The target is a bacterial protein of the TfoX/Sxy family, possibly a single domain of it, and the starting design is a helical minibinder of 84 residues.

Target sequence: MKKRSRPRRATGDRASPRQRQTGAPRADTLTPRLRSLLSGRHGIEERRMFGGTAFLLNGHMICGVQGDALVLRLGSEGAAAALEQPRTRPMDFTGKPLASMIYVDVAGYRQQADLRGWVEQAVRFARTLPPK

Starting design: SDEVEAQLSGEEARIYRAFKAELRRRFFALAPGVAPGEAGERMAREVVRQVLAKYSSLLSPRLLMSIVRPTLEEYARLSEERRQ

Structure prediction before any mutation:
């Protein structure tokens, strides 16, 4: 249960915070941002599936949205390198690694430059794959 | 599954959400990369089997199937679309 309606101070203690993330469902702002970066590119398809949104390039998933997390397909080498950065998490929960894919938390993609960098990395990996 | 989840509380709700998230995550990764047909169905069944093995002692069959059935139905629909 989150505290509500307490006004924030103009500066100083954080705190604006944390409380602005109240009980109302959050609008999905990541999907429109990905669409903005990817729409109009040849071979891009957007699909809703399994509670999230996936973007594909020439039949290969490159990125997507699950909850508020950014999902990226970077390949094994790219994923391993990305996991050295803050705000990234692996996708291996059942003993069989999804070694090519990672999650990025909100703080890791909040800035547009960071989001664009992640997306371009995923596009570069997808272009190494045989066409579908 | 949102209706079922709303009726749960405490540890059971947390486990249910974890099961739902894991199964959906696995299918989110699986579906774009797998050709439709028997091979895809076999992989989908294997994913379900693996996730159920982890959760079958933690949640009732009814709770498990409330996530598995809609997930398999969605997978089947996507597979049919790709066959077209």
């Amino acid at each position: 249960m989150k505290k509500r309606s307490r006004p924030r101070r103009a500066t100083g203690d954080r705190a604006s915070p944390r409380q602005r993330q109240t009980g109302a469902p959050r609008a999905d702002t990541l999907t429109p941002r990905l669409r903005s970066l990817l729409s109009g590119r040849h071979g891009i398809e957007e699909r809703r599936m399994f509670g999230g949104t996936a973007f594909l390039l020439n039949g290969h998933m490159i990125c997507g949205v699950q909850g508020d997390a950014l999902v990226l397909r970077l390949g094994s080498e790219g994923a391993a390198a990305a996991l050295e950065q803050p705000r990234t998490r692996p996708m291996d929960f059942t003993g069989k690694p999804l070694a090519s894919m990672i999650y990025v938390d909100v703080a890791g993609y909040r800035q547009q430059a960071d989001l664009r960098g992640w997306v371009e990395q995923a596009v570069r990996f997808a272009r190494t794959l045989p066409p579908k | 599954s949102d209706e079922v989840e709303a009726q749960l509380s405490g540890e059971e709700a947390r486990i249910y959400r974890a099961f739902k998230a894991e199964l959906r995550r696995r299918f989110f990764a699986l579906a774009p990369g797998v050709a439709p047909g028997e091979a895809g169905e076999r992989m989908a069944r294997e994913v379900v089997r693996q996730v159920l093995a982890k959760y079958s002692s933690l949640l009732s069959p009814r709770l498990l199937m409330s996530i598995v059935r809609p997930t398999l139905e969605e997978y089947a629909r996507l597979s049919e679309e790709r066959r077209q």

The binder meets the target mainly through helices 2 and 4. Binder residues R24, F27, A31, T71, E74, Y75 and L78 gather around F50, in a target loop. Binder F28 lies against the neighbouring strands, touching target M49, G52, T53, A54, M61, Q66 and V71.

Every structure and binding effect described here is a computed prediction, not a measurement. Each mutant is compared with the parent sequence, the best design up to that point. Substitutions are always in the binder.

## Mutant 1

Problem: What happens with Y to K at position 75, in helix 4?

Solution: Predicted affinity is essentially unchanged. Lysine touches target F50 as tyrosine did, perhaps through the hydrocarbon part of its side chain. The parent sequence stays.

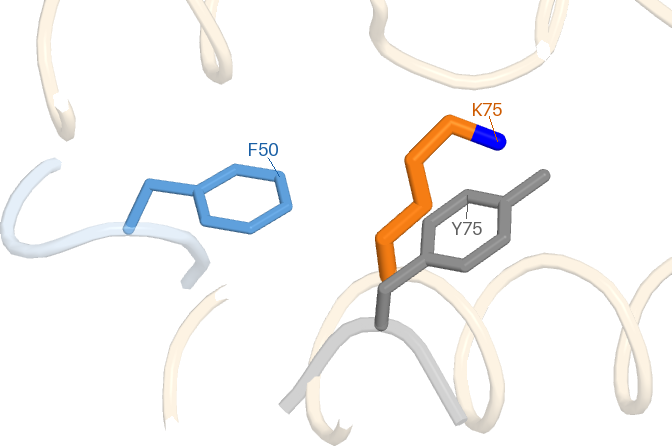
Y to K at position 75 beside target F50, with the old side chain gray, the new one orange and target residues blue. Each close-up shows one of several predicted models, with close polar atoms joined by dashes; the text counts only contacts that most of the models share.

## Mutant 2

Problem: What follows from E to S at position 74 and L to H at position 78?

Solution: Predicted affinity falls sharply, and the binder cannot be placed reliably. In the parent sequence, both helix 4 residues touch target M49 and F50, and E74 hydrogen-bonds to the F50 backbone. Serine may be too short or histidine too polar. Neither is kept.

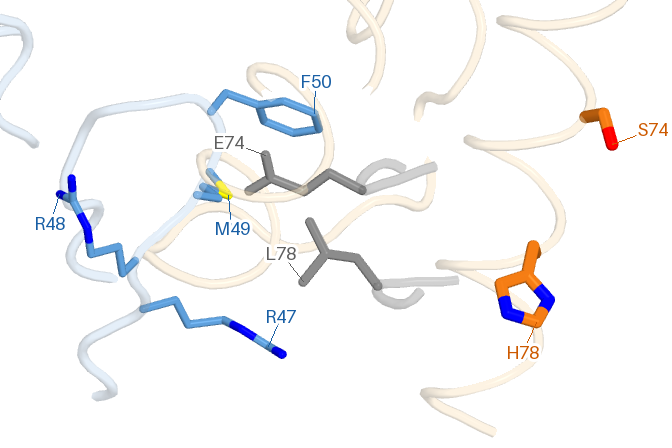
E to S at position 74 and L to H at position 78, overlaid on the earlier pose near target M49 and F50.

## Mutant 3

Problem: How does F to L at position 28, in helix 2, fare?

Solution: Predicted binding is far weaker, with no dependable placement. Leucine is hydrophobic too, but probably cannot fill the broad space that the flat ring occupies between target M49, A54, M61 and V71. F28 stays.

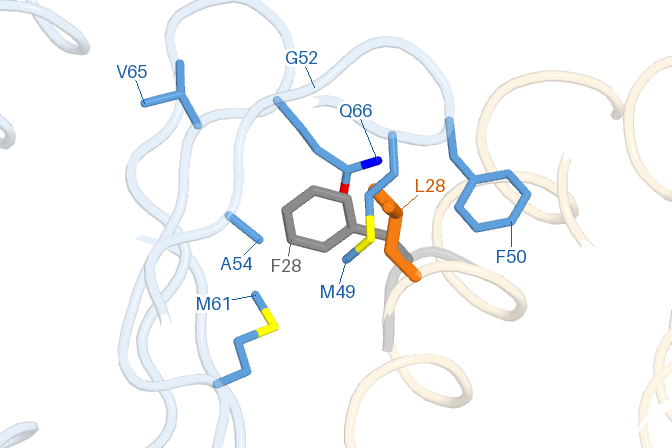
F to L at position 28, overlaid on the earlier pose near target M49, A54, M61 and Q66.

## Mutant 4

Problem: What about F to L at position 27, next door?

Solution: The predicted effect is roughly neutral. F27 touches target F50, whereas leucine makes no lasting contact and the binder sits differently. That rearrangement makes the ring's contribution hard to judge. The parent sequence is retained.

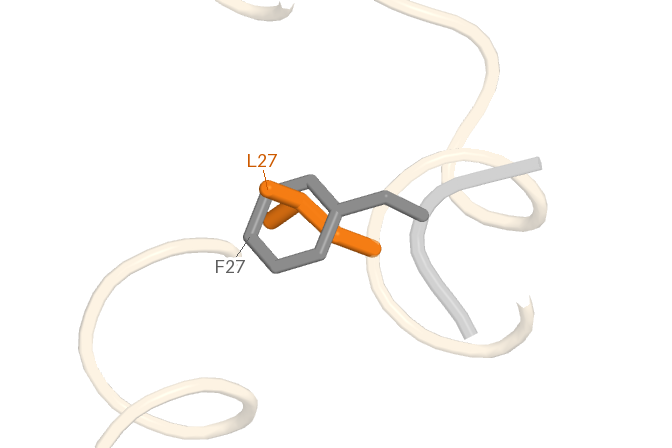
F to L at position 27, with the old binder overlaid on the new pose and no target residue close enough to draw.

## Mutant 5

Problem: What comes of Q to R at position 50 and S to A at position 79?

Solution: Predicted affinity decreases greatly, and the binder's position becomes uncertain. Binder Q50, in helix 3, only grazes target T94, and S79, in helix 4, has no regular contact. These contacts do not explain the loss. Both substitutions are dropped.

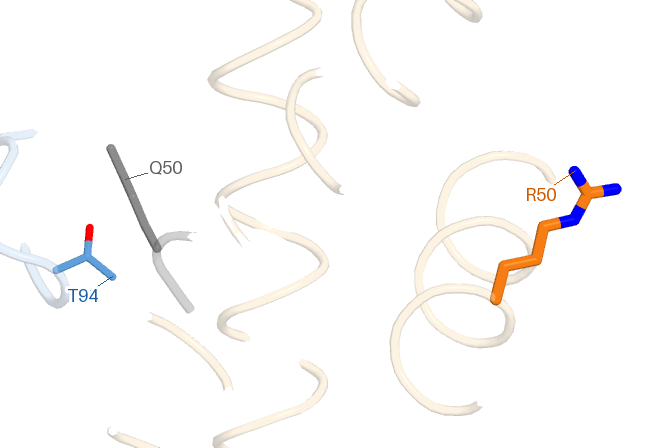
Q to R at position 50, overlaid on the earlier pose beside target T94.

## Mutant 6

Problem: What is the effect of R to Q at position 24 and M to D at position 43?

Solution: Predicted affinity rises, and this mutant becomes the parent sequence. Q24, in helix 2, keeps the contact with target F50 and adds a backbone hydrogen bond to Q66. D43, in helix 3, reaches target F93, where methionine had no steady partner. Binder G33 and target M61 also gain a hydrogen bond between their backbones. This mutant alone cannot divide the credit.

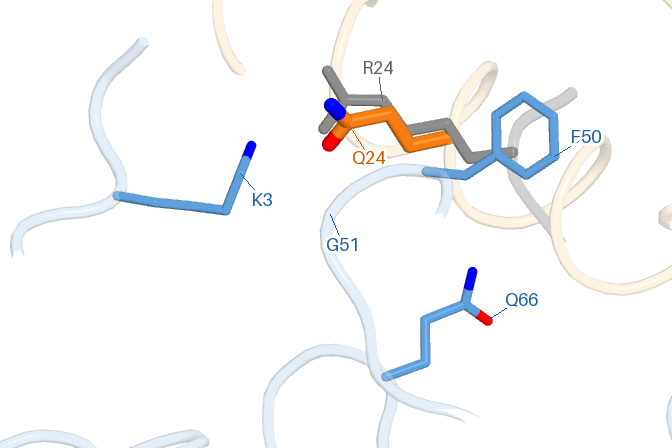
R to Q at position 24, with target K3, F50, G51 and Q66.

## Mutant 7

Problem: What does Q to R at position 24 do, with D43 still present?

Solution: The predicted effect is strongly negative, and no reliable complex emerges. This isolates Q24 as important alongside D43. A shorter, neutral side chain may fit better beside target F50 and Q66, although the starting design does dock with arginine. Q24 stays.

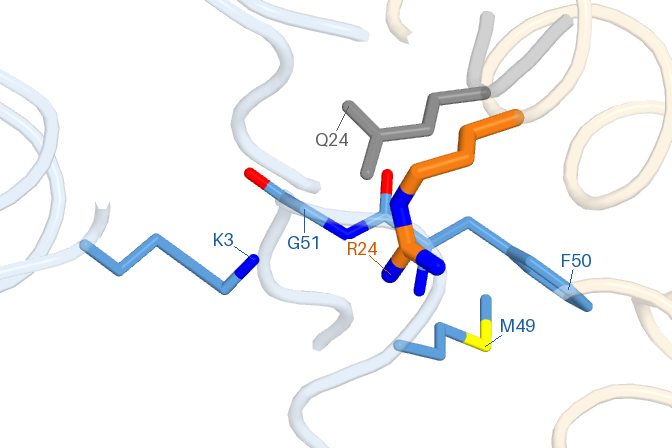
Q to R at position 24, overlaid on the earlier pose near target K3, M49, F50 and G51.

## Mutant 8

Problem: How do D to E at position 2 and D to E at position 43 fare?

Solution: Predicted binding is weaker. Position 2, in helix 1, makes no steady contact either way. E43 loses target F93, the binder shifts, and the bond from binder G33 to target M61 disappears. Length may matter at position 43, since the charge is unchanged, but the substitutions are not separated. Neither is kept.

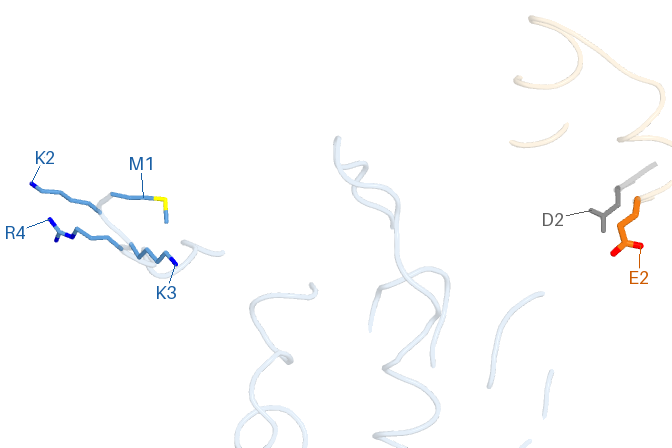
D to E at position 2, with target M1, K2, K3 and R4.

## Mutant 9

Problem: What results from F to Y at position 28 and L to M at position 30?

Solution: Predicted affinity decreases. Y28 hydrogen-bonds to the backbone of target T53 and V65 and reaches M91, but loses A54. M30 touches target F93 as leucine did. Binder G33 and V34 lose their hold on target M61, so the new bonds may come at the expense of the neighbouring fit. The parent sequence stands.

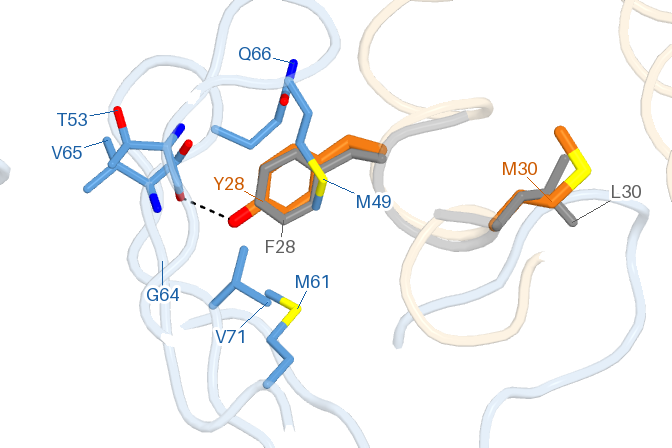
F to Y at position 28 and L to M at position 30, with target M49, T53, M61 and V65.

## Mutant 10

Problem: What happens with D to M at position 43 and S to A at position 79?

Solution: The predicted effect is negative. M43 loses target F93, and position 79 remains without a regular partner. Binder G33 and V34 again leave target M61, though binder E81 gains a salt bridge with target R47. This fits a preference for aspartate at position 43, but A79 could contribute. Both are discarded.

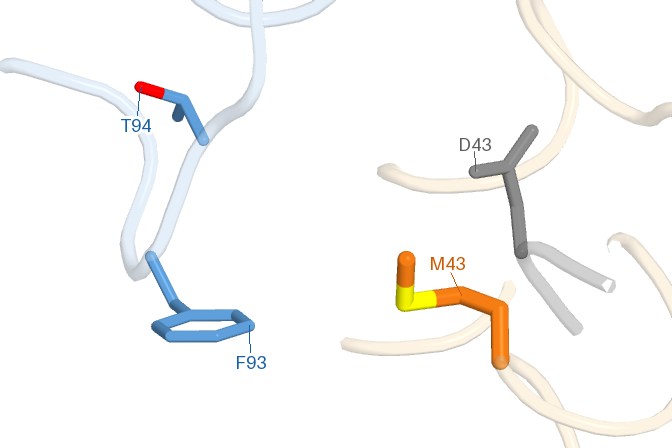
D to M at position 43, with target F93 and T94.

## Mutant 11

Problem: What follows from L to F at position 30 and P to M at position 36?

Solution: Predicted affinity falls steeply. F30 still touches target F93, but M36 loses proline's light contacts with target R73, S100 and M101. The binder shifts, and its Q24 loses the bond to target Q66. Added bulk at position 30 or a looser loop at position 36 could be responsible. Neither carries forward.

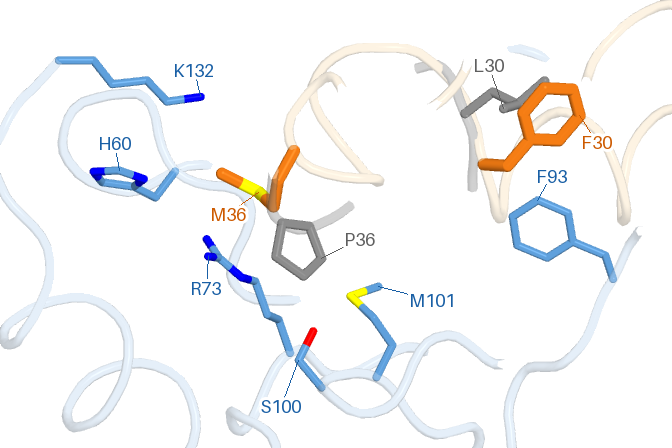
L to F at position 30 and P to M at position 36, with target R73, F93, S100 and M101.

## Mutant 12

Problem: How does the design respond to F to H at position 28 and L to W at position 78?

Solution: Predicted binding is much weaker, with no trustworthy placement. Histidine brings a smaller, polar ring to the largely hydrophobic site of F28, while tryptophan may crowd target M49 and F50, where L78 rests. Either could be the cause, and both are dropped.

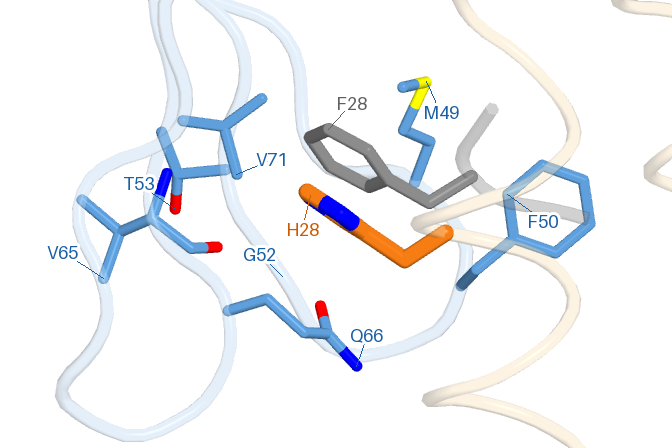
F to H at position 28, with target M49, F50, T53, Q66 and V71.

## Mutant 13

Problem: What comes of F to W at position 27 and A to L at position 35?

Solution: Predicted affinity decreases sharply. W27 keeps target F50. In the loop after helix 2, L35 presses against target F93 and L98, where alanine only brushed L98 and M101. The binder shifts and loses its backbone bonds to target Q66 and M61, suggesting that added bulk unseats it. The parent sequence stays.

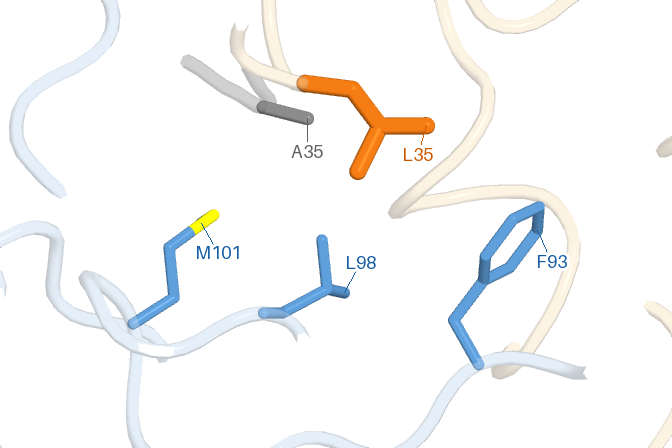
A to L at position 35, with target F93, L98 and M101.

## Mutant 14

Problem: What is the effect of Y to M at position 75?

Solution: Predicted affinity falls. Methionine still touches target F50, while binder V34 loses target M101. Lysine was tolerated here in an earlier parent sequence, so losing the ring is not a sufficient explanation, and the contacts leave the cause unclear. Y75 stays.

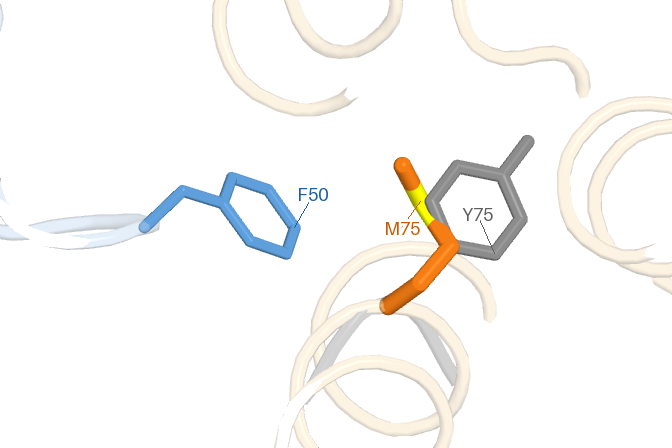
Y to M at position 75, beside target F50.

## Mutant 15

Problem: What does P to W at position 32, in helix 2, do?

Solution: Predicted binding is stronger, and this mutant becomes the parent sequence. Proline only skims target R47 at this stage. Tryptophan spreads over target A54, M61, I62, C63, G64, V71 and M101, with a backbone hydrogen bond to R73. The binder shifts, giving up its bonds from Q24 and G33, while its R25 bonds to the backbone of target D92. Covering this hydrophobic surface probably outweighs the losses.

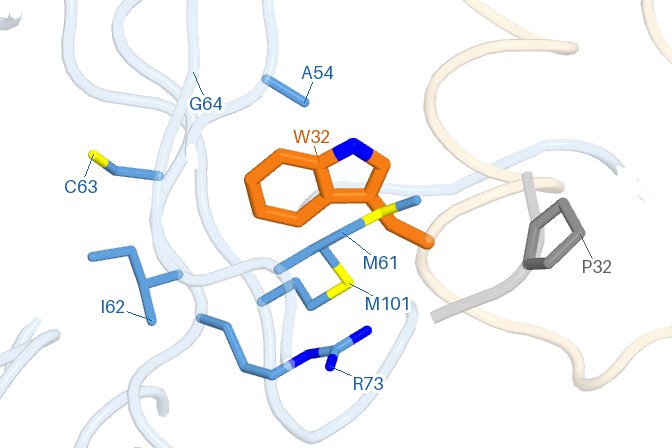
P to W at position 32, with the old binder overlaid on the new pose near target A54, M61, R73 and M101.

## Mutant 16

Problem: How do A to Y at position 31 and A to S at position 44 fare?

Solution: Predicted affinity increases, and both substitutions enter the parent sequence. Y31, in helix 2, touches target M49 as well as F50, which alanine already reached. Position 44, in helix 3, has no steady contact either way. Binder R82 also no longer lies near the similarly charged target K132. The added ring is a plausible cause, but it is not tested alone.

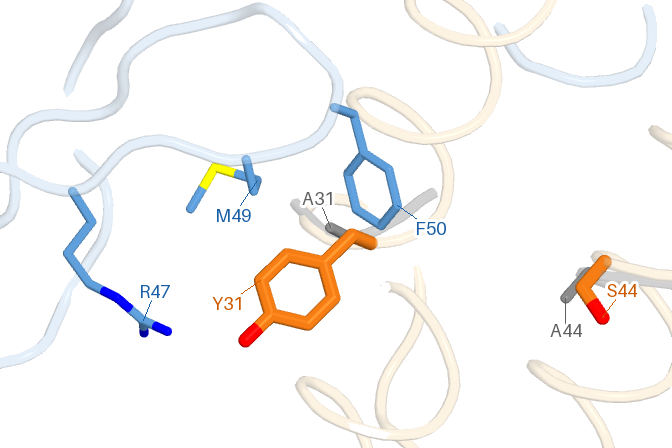
A to Y at position 31 and A to S at position 44, with target R47, M49 and F50.

## Mutant 17

Problem: What results from W to M at position 32?

Solution: The predicted effect is negative. Methionine keeps target M49, M61 and M101, but loses A54, L56 and the bond to R73. Binder F28 also loses target M61, and L78 loses M49. A slender chain apparently cannot replace the broad ring, so W32 stays.

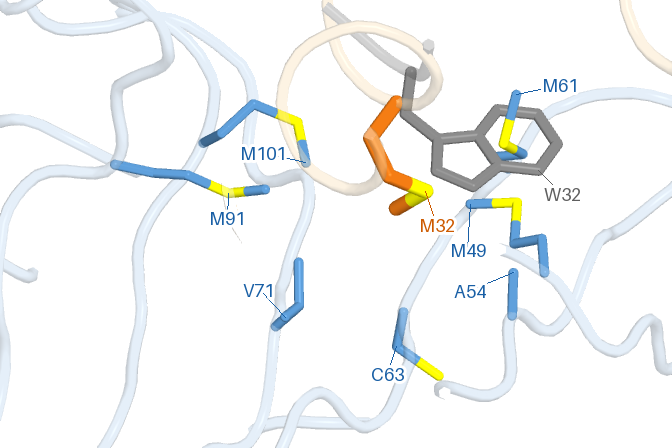
W to M at position 32, with target M49, A54, M61 and M101.

## What the predictions favor

The best design overall is mutant 16, carrying Q24, Y31, W32, D43 and S44. Its predicted binding is far stronger than that of the starting design, and its interface is modelled with confidence.

Final design: SDEVEAQLSGEEARIYRAFKAELQRRFFALYWGVAPGEAGERDSREVVRQVLAKYSSLLSPRLLMSIVRPTLEEYARLSEERRQ

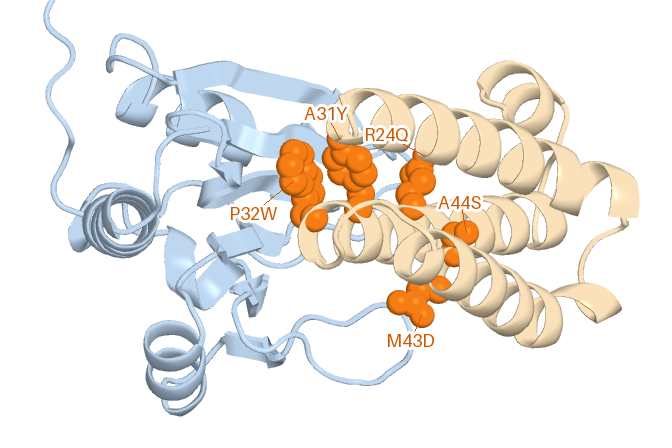
The whole final complex, with the target pale blue, the binder pale orange and side chains that differ from the start as orange spheres.

The predictions favor large aromatic side chains on the target's hydrophobic strands around M49, A54 and M61: phenylalanine at binder position 28 and tryptophan at position 32. Target F50 is best enclosed by binder F27, Y31, T71, E74, Y75 and L78, with E74 bonding to its backbone and neutral glutamine at position 24. On the other flank, binder R25 forms a salt bridge with target D92, while A29, L30, V34 and the short D43 meet target F93.

The predictions argue against leucine at position 28, methionine at positions 32 or 75, and arginine at position 24 alongside D43. Paired substitutions suggest, less firmly, avoiding polar rings at position 28, replacements for E74, L78 or D43, and extra bulk at positions 35 and 36. Added size appears useful where it covers hydrophobic target surface, and costly where it disturbs the fit without enough in return.